Mutations in a minibinder against a Helicobacter anatolicus CinA family protein

The target is a CinA family protein from Helicobacter anatolicus, possibly a single domain of it.

Target sequence: MKKNFSNAQKIVKKLIETKQTISCAESFTGGLISHCISQIPNASQCFYGGIVSYSNQAKNTLLFVPDLAIKKFNAVSKEVLELMLNGALKQFHTDFALASTGFAGPDGENVGKIFLGIKHKNGEKRLMEYHLNGDRRQIQTQGCILILQEFLLYLNFFSKTS

Starting minibinder: MSEKYSDEPFKSYDDFIAFLADILGELPKSGFFPGTFKPGRPLTPKQKEAKEKLLDKIIELSEQDLTKKEFYEKLAESRDEYFAAFEEDEQ

Computed backbone of the complex, before any changes:
């Protein structure tokens, strides 16, 4: 968790300095990404909020993910991940959204298969698939570490395209 | 001593990702980031350490206003350690 705190501090500082905003659409991470960001002092200047869309119904009603897309692609897919990102951008009207969906286990055939995503309101995106080892808590924690690392890296180069 | 890269800055995130793909080869199939693309075997402790050091170094360097040449040169030790850690498992 020390790495998450350090990375979250850098993310919040960068977003405040550039006057950009972020929201989250979380599934298997259960609010952990939003927690890591919101624990940073002054995070309310850039972090507008998050939705823990843990069920398919929540993805549909809160993030506008079509039921047919979930049936066609599965909730744990790049396709549904991007729809969750679109939903967060629309719901919160932020510059960026982060999203997570995946199988944290302990039951099932695909434990450790996760998708993490970053999207800017201009359409730029990074959708990532990971296959992690570990128990449920380790998968959730590793997912949070990975998305914060990926987002910090993304932010460090994003402003160079303006 | 490769002189693959000039003293030019990175132009965009896509330019940076292309640079990373080039210096690391295609992204490793056993996962540059844990679990990328395909299911893989669990990493050994040495492989996990080398990967984490490489990623931490990439993030550290990305916070600096470095040219492509400077980035490549400053990453070299971590990159070599990473490749060495995975070379032992490719019998």
């Amino acid at each position: 968790m020390k790495k998450n705190f350090s990375n979250a501090q850098k993310i919040v500082k960068k977003l405040i300095e550039t006057k950009q905003t972020i929201s989250c659409a979380e599934s298997f991470t259960g609010g952990l990404i939003s927690h890591c960001i919101s624990q940073i002092p002054n995070a309310s200047q850039c972090f507008y909020g998050g939705i823990v869309s843990y069920s398919n119904q929540a993805k549909n009603t809160l993030l506008f993910v079509p039921d047919l897309a979930i049936k066609k692609f599965n909730a744990v897919s790049k396709e549904v991940l991007e729809l969750m990102l679109n939903g967060a951008l629309k719901q919160f009207h932020t510059d960026f959204a982060l999203a997570s969906t995946g199988f944290a286990g302990p039951d099932g055939e695909n434990v450790g298969k996760i998708f993490l995503g970053i999207k800017h309101k201009n359409g730029e995106k990074r959708l990532m698939e990971y296959h992690l080892n570990g128990d449920r808590r380790q998968i959730q924690t590793q997912g949070c570490i990975l998305i914060l690392q990926e987002f910090l890296l993304y932010l460090n180069f994003f402003s160079k395209t303006s | 001593m490769s002189e693959k890269y000039s003293d030019e800055p990175f132009k965009s995130y896509d330019d940076f990702i292309a640079f990373l793909a080039d210096i690391l080869g295609e992204l490793p199939k056993s996962g540059f980031f844990p679990g990328t693309f395909k299911p893989g075997r669990p990493l050994t402790p040495k492989q996990k350490e080398a990967k984490e050091k490489l990623l931490d170094k990439i993030i550290e360097l990305s916070e600096q206003d470095l040219t492509k040449k400077e980035f490549y040169e400053k990453l070299a030790e971590s990159r070599d350690e990473y490749f060495a850690a995975f070379e032992e498992d490719e019998q």

All structures and binding changes described here were predicted by a computational model, not observed in experiments.

Step 1. I58T and E63R together made a far poorer predicted binder than the starting design, which stayed the running best. The binder's Glu63 had formed a salt bridge with target Lys10, and its Ile58 had grazed target Leu153. The mutant could not be placed with confidence, so its contacts are unknown. Arginine facing a lysine could be repulsive, and threonine offers less nonpolar surface than isoleucine, but either explanation is an inference.

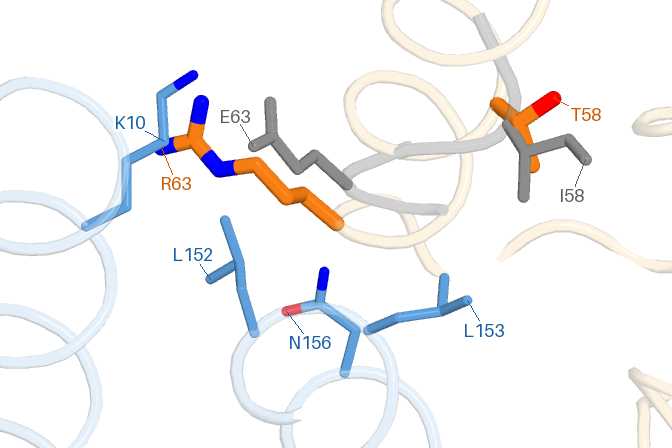
E63R and I58T near target Lys10, Leu152, Leu153 and Asn156, with old side chains in gray, new ones in orange and target residues in blue. Only one of the repeated predictions is pictured each time, with dashes for its possible hydrogen bonds; the description keeps to bonds found in a majority of the models.

Step 2. With F33A and E63Q, the design was predicted to bind worse, and both were dropped. The binder's Phe33, in a loop, had rested against target Glu150, which alanine only brushed. Neutral Gln63 lost the salt bridge to target Lys10. Elsewhere, binder Tyr13 moved its hydrogen bond from target Arg126 to Glu150, and binder Asp14 paired with Arg126. These adjustments apparently did not make up for losing both a ring and a charge.

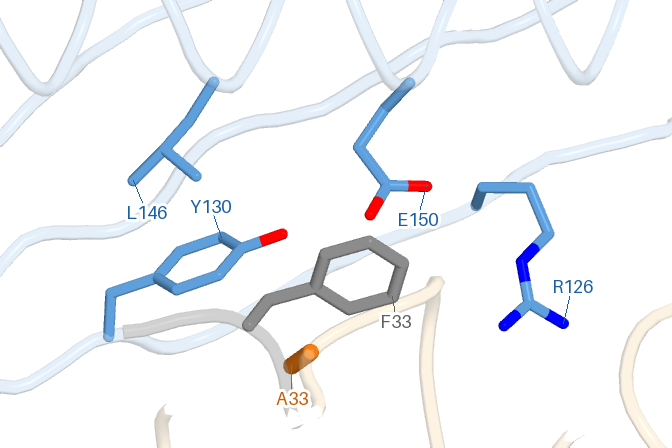
F33A beside target Arg126, Tyr130, Leu146 and Glu150.

Step 3. F16R and P39W left the design less likely to bind, by the model, and were not kept. Phe16, in the binder's first helix, had covered target Leu153 and Phe157. Arginine kept Phe157 but traded Leu153 for Lys160, plausibly a poor setting for a positive charge. In the binder's loop, Pro39 had leaned on target His131, whereas tryptophan found no lasting partner. Binder Phe10 also came away from Phe157, although Leu20 moved against it.

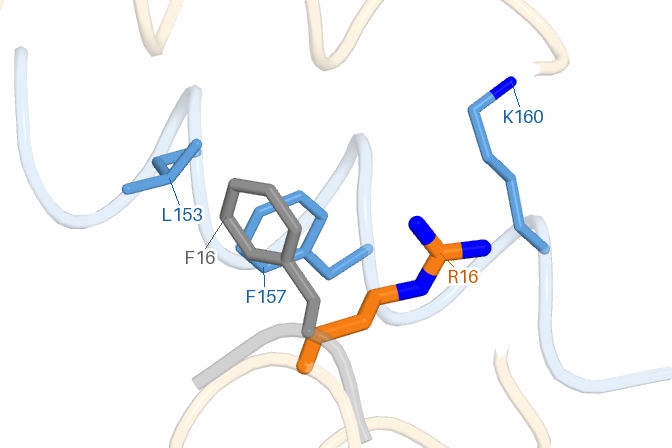
F16R with target Leu153, Phe157 and Lys160.

Step 4. F16I and G35N left predicted binding about the same, so the starting design remained the running best. The binder's Ile16 held target Phe157 but not Leu153, which binder Phe32 and Ile59 now covered. In the loop, Asn35 lay against target Tyr130, where glycine had only skimmed His131 and Leu132. Position 16 seemed able to do without a ring, although a gain from one mutation could have hidden a loss from the other.

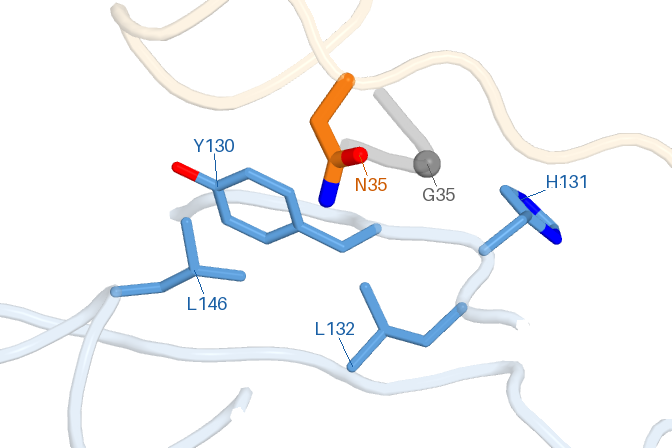
G35N near target Tyr130, His131, Leu132 and Leu146.

Step 5. The model saw little difference in binding after F10I and I59L, and neither was carried forward. The binder's Ile10 met target Phe157 just as phenylalanine had. Leu59, in the second helix, kept target Leu152 and exchanged Gln149 for Leu153. Both mutations preserved hydrophobic contact, which may explain the tolerance. Binder Tyr13 lost its hydrogen bond to target Arg126, while binder Asp14 gained a salt bridge to that arginine.

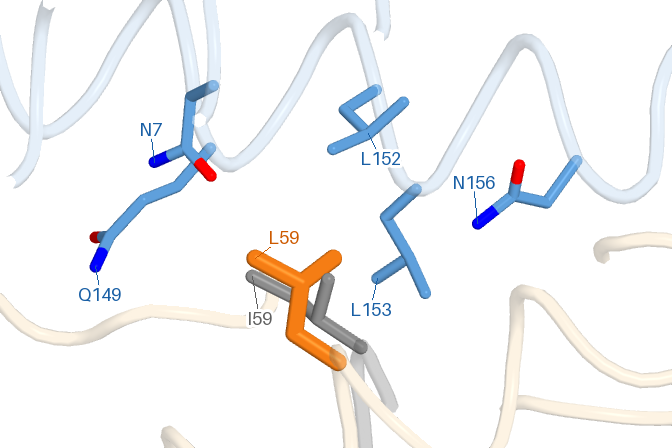
I59L among target Asn7, Gln149, Leu152, Leu153 and Asn156.

Step 6. K38Q and I59H gave a poorer predicted binder and were discarded. The binder's Lys38 had made only glancing contact with target His131, and glutamine made none that persisted. His59 touched target Gln149 and Leu152, as isoleucine had, so the contacts at the mutated positions do little to explain the result. A polar ring may suit this partly hydrophobic surface less well than isoleucine or leucine.

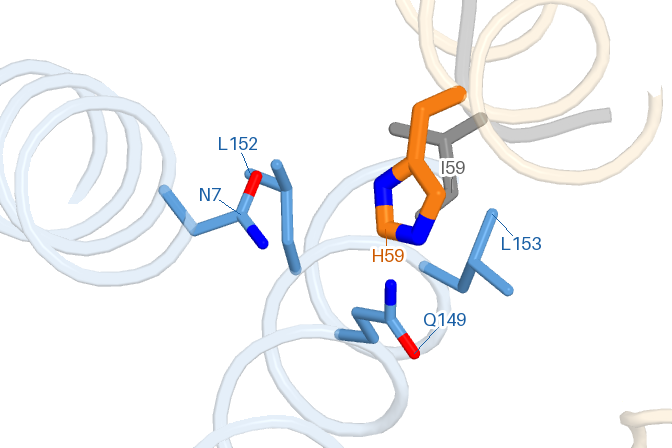
I59H among target Asn7, Gln149, Leu152 and Leu153.

Step 7. The design carrying G40S and K48F was predicted to bind better and became the running best. Neither original residue had a stable target contact, nor did Ser40. Phe48, in the binder's second helix, settled against target Leu132, Gln142, Ile145 and Leu146, a largely nonpolar patch well suited to an aromatic ring. The binder shifted, its Leu43 forming a backbone hydrogen bond with target His131, its Lys51 reaching Tyr130 and its Glu52 reaching Lys3, while contacts with Asn156 and Lys10 loosened. The ring is the likelier cause of the gain, though it was not tested alone.

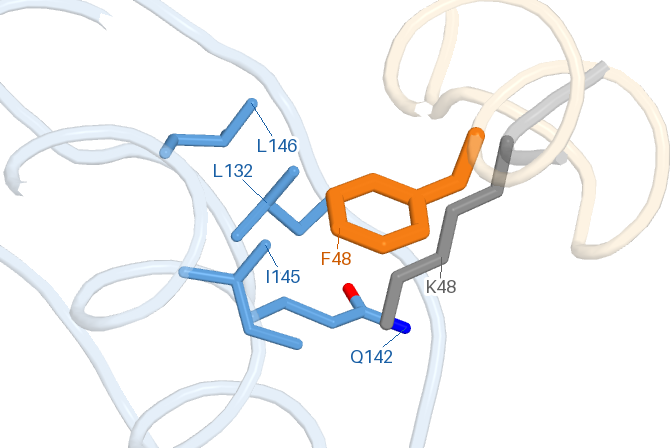
K48F with target Leu132, Gln142, Ile145 and Leu146, the old binder superimposed on the new pose.

Step 8. D14W and G31W were predicted to weaken binding, and the step 7 design stood. The backbone of binder Gly31 had hydrogen-bonded to that of Leu127, in a target strand. Tryptophan lost this bond and merely skimmed the strand and target Glu150. Binder Trp14 brushed target Glu124 where aspartate had brushed Arg126. Neither large ring found a snug site, and glycine's small size or flexibility may have helped the loop approach the strand.

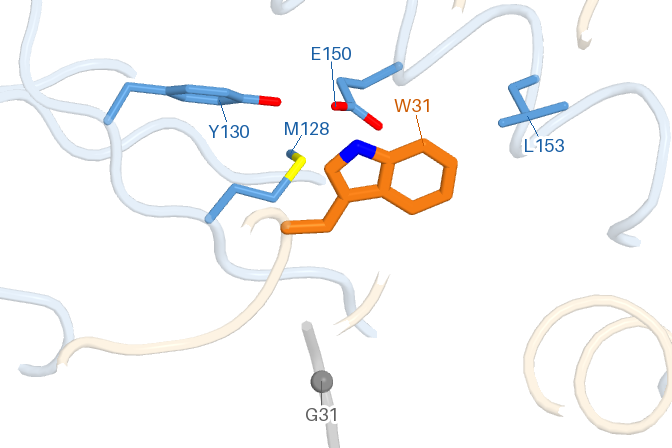
G31W near target Met128, Tyr130, Glu150 and Leu153, the old binder superimposed on the new pose.

Step 9. G31I with F48Q was also predicted to bind worse than the running best, and was set aside. Binder Ile31 lost the backbone bond to target Leu127, as tryptophan had. Polar Gln48 left the patch around target Ile145 and Leu146 altogether. The pose shifted, and the binder's Leu43 and Lys51 lost their hold on target His131 and Tyr130. Much of what step 7 had added was thus undone, consistent with Phe48 acting as an anchor.

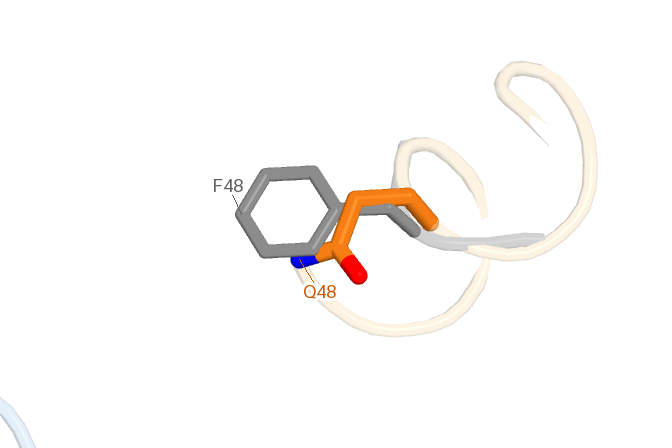
F48Q, with the old binder superimposed on the new pose.

Step 10. Y13Q and F48L produced a poorer predicted binder, leaving the running best unchanged. Tyr13, in the binder's first helix, had hydrogen-bonded to target Arg126 and lain against Arg126, Tyr154 and Phe157. Glutamine retained only Tyr154. Binder Leu48 reached target Gln142 but none of the patch's hydrophobic residues. Both mutations replaced a broad ring with a smaller side chain, so lost surface contact at either site could account for the decline.

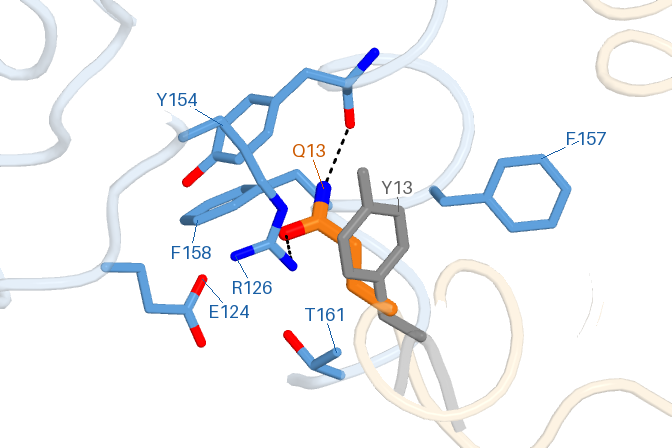
Y13Q with target Glu124, Arg126, Tyr154, Phe157, Phe158 and Thr161.

Step 11. After L43I and F48Y, the design was far less likely to bind, by the model, and both were rejected. The pose changed, binder Ile43 lost the backbone bond to target His131, and binder Tyr48 did not stay on the patch that phenylalanine had covered. The added hydroxyl may be costly to bury there. Alternatively, isoleucine's branch close to the backbone may have disturbed the loop. This step could not separate the two.

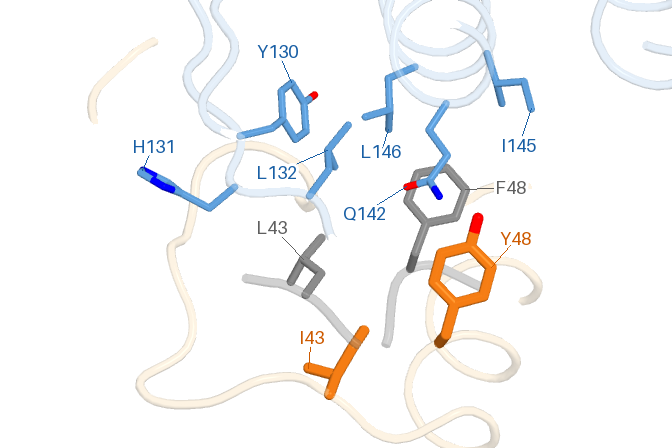
F48Y and L43I with target Tyr130, His131, Leu132, Gln142, Ile145 and Leu146.

Step 12. F16L and L43M yielded a better predicted binder, which took over as the running best. The binder's Leu16 covered target Leu153 and Phe157, as phenylalanine had. Its Met43 kept the backbone hydrogen bond with target His131 and added one with Asn133, just past the end of the strand. Because these bonds involve the backbone, any benefit from methionine was probably indirect, perhaps through a flexible side chain letting the loop settle. Leu16 may also have contributed.

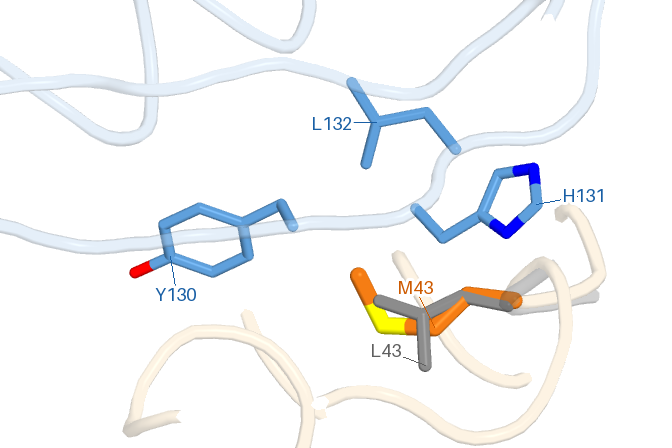
L43M alongside target Tyr130, His131 and Leu132.

Step 13. With Y13W and D65L, the design was predicted to bind more weakly, and neither was retained. Binder Trp13 covered the same target residues as tyrosine had in the running best (Arg126, Leu153, Tyr154 and Phe157) but made no hydrogen bond to Arg126. Binder Asp65, in the loop after the second helix, had formed a salt bridge with target Lys160, which leucine could not replace. Either polar loss might have mattered.

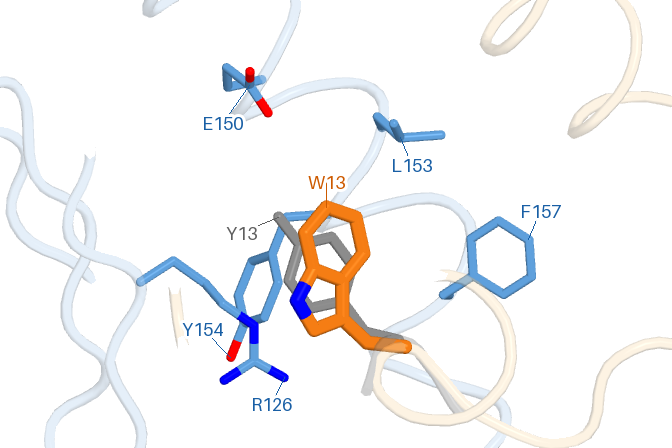
Y13W with target Arg126, Glu150, Leu153, Tyr154 and Phe157.

Step 14. Y13F and D56Y likewise made a poorer predicted binder and were dropped. Binder Phe13 preserved the ring contacts but lacked the hydroxyl that had bonded to target Arg126. Binder Asp56 had formed a salt bridge with target Lys3 and a hydrogen bond with Gln149. Tyrosine gave up both, instead lying against Lys3 and bonding to its backbone. Binder Phe32 gained contacts with target Phe115, Leu127 and Met128, apparently too little to offset the losses.

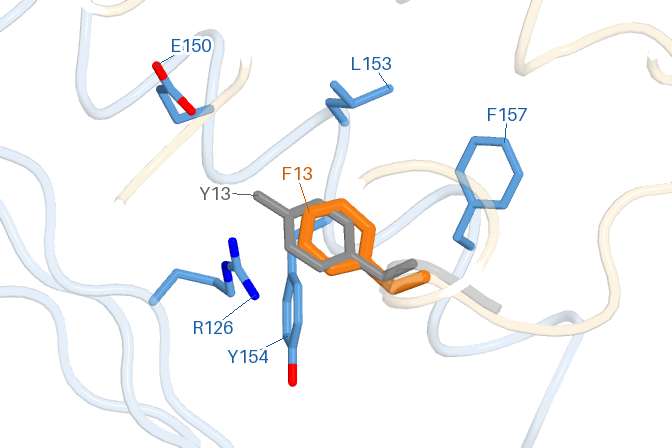
Y13F with target Arg126, Glu150, Leu153, Tyr154 and Phe157.

Step 15. F48L and E63W were predicted to make binding far worse, and the step 12 design stayed in place. Binder Leu48 kept target Leu132, Gln142 and Leu146 but missed Ile145. Trp63 rested on target Asn156, where glutamate had only lightly touched Lys10 and Asn156. The salt bridges from binder Glu52 to target Lys3 and from binder Asp65 to target Lys160 also disappeared. The large drop may reflect several small losses along the helix.

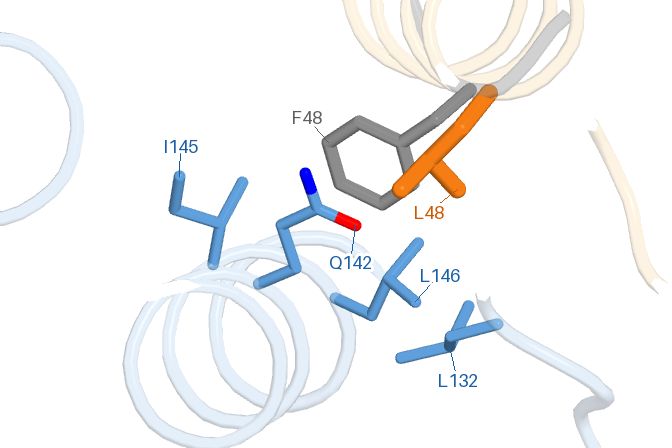
F48L with target Leu132, Gln142, Ile145 and Leu146.

Step 16. Y13H combined with F48M gave a far poorer predicted binder, and both were discarded. The binder's His13 held only target Tyr154, losing Arg126, Leu153 and Phe157. Met48, although hydrophobic, did not settle on the target, and nearby binder Glu52 came away from target Lys3 and Ile145. Hydrophobicity alone therefore seemed insufficient at position 48, where the shape and rigidity of phenylalanine may count.

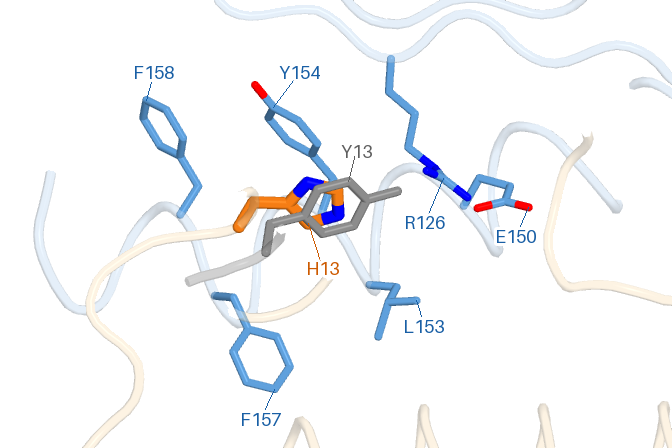
Y13H with target Arg126, Glu150, Leu153, Tyr154, Phe157 and Phe158.

Step 17. The design with K11S and F48L was predicted to bind far more weakly and was not kept. Binder Lys11 had no lasting target contact, and serine just grazed target Thr161. Leu48 touched target Leu132 and Gln142 but neither Ile145 nor Leu146. Since position 11 had so little to lose at the interface, this was the clearest sign that leucine could not stand in for Phe48, although an indirect effect of K11S remained possible.

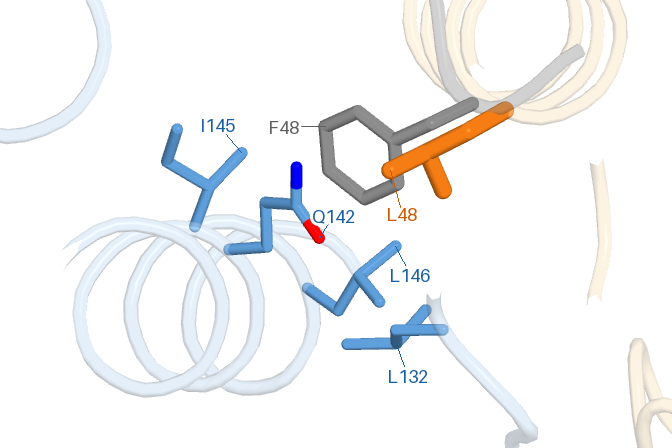
F48L beside target Leu132, Gln142, Ile145 and Leu146.

Step 18. With E52R and I58L, the design was predicted to bind more tightly and became the running best. Binder Arg52 kept the contact with target Ile145 and the backbone hydrogen bond to Gln149, but gave up the salt bridge to Lys3. Leu58 met target Leu153, as isoleucine had. These contacts do not explain the gain. The notable addition was at binder Phe32, which settled against target Lys78, Leu81 and Phe115 and may have outweighed the losses, among them the bridge from binder Asp65 to target Lys160 and Phe48's contact with target Leu132.

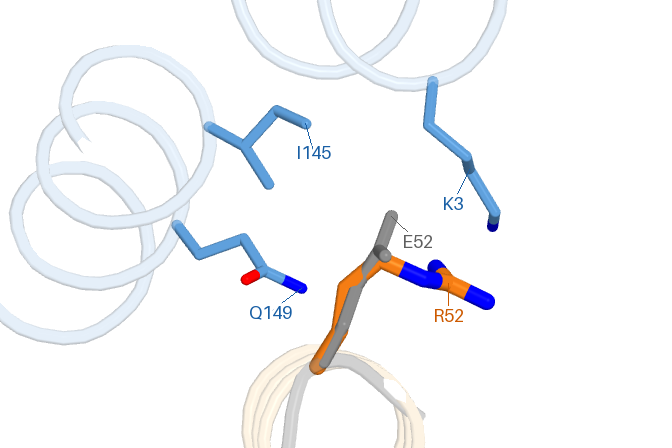
E52R with target Lys3, Ile145 and Gln149.

The step 18 design was the best overall, carrying F16L, G40S, L43M, K48F, E52R and I58L. It was a far better predicted binder than the starting design, and its interface was modelled with confidence.

Final minibinder: MSEKYSDEPFKSYDDLIAFLADILGELPKSGFFPGTFKPSRPMTPKQFEAKRKLLDKLIELSEQDLTKKEFYEKLAESRDEYFAAFEEDEQ

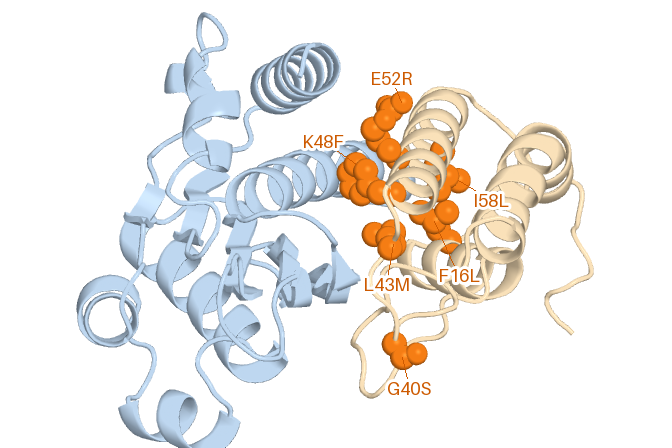
The final complex, with the target in pale blue, the binder in pale orange and side chains that differ from the start as orange spheres.

The predictions favor a binder that covers the target helix from Gln142 to Lys160 while pairing with the strand from Leu127 to His131. Mutations always came in pairs, so preferences at single positions are inferred. The best supported is phenylalanine at binder position 48, against target Gln142, Ile145 and Leu146. Every design with glutamine, leucine, tyrosine or methionine in its place was predicted to bind worse.

Farther along that helix, target Leu152, Leu153 and Phe157 favor nonpolar partners: leucine at binder positions 16 and 58, and isoleucine or leucine at 59 and, for position 10, phenylalanine or isoleucine. Designs with Arg16, Thr58 or His59 fared worse. Tyrosine was preferred at 13, against target Tyr154, although its hydrogen bond to Arg126 was absent from the final model.

At the strand, the predictions favor a binder loop that offers backbone hydrogen bonds, from Phe33 and Gly35 to target Leu127 and Glu129, and from Met43 to target His131. Bulk at position 31 and isoleucine at 43 are best avoided. Binder Phe32 supplies a further aromatic contact, among target Lys78, Leu81, Phe115, Leu127 and Met128.

Among the polar contacts, the model favors keeping binder Asp56 by target Gln149, Ser62 by Asn156 and Glu63 by Lys10, and every design that replaced Asp56 or Glu63 was a poorer predicted binder. The salt bridges to target Lys3 and Lys160 appeared more expendable, as the best design had neither.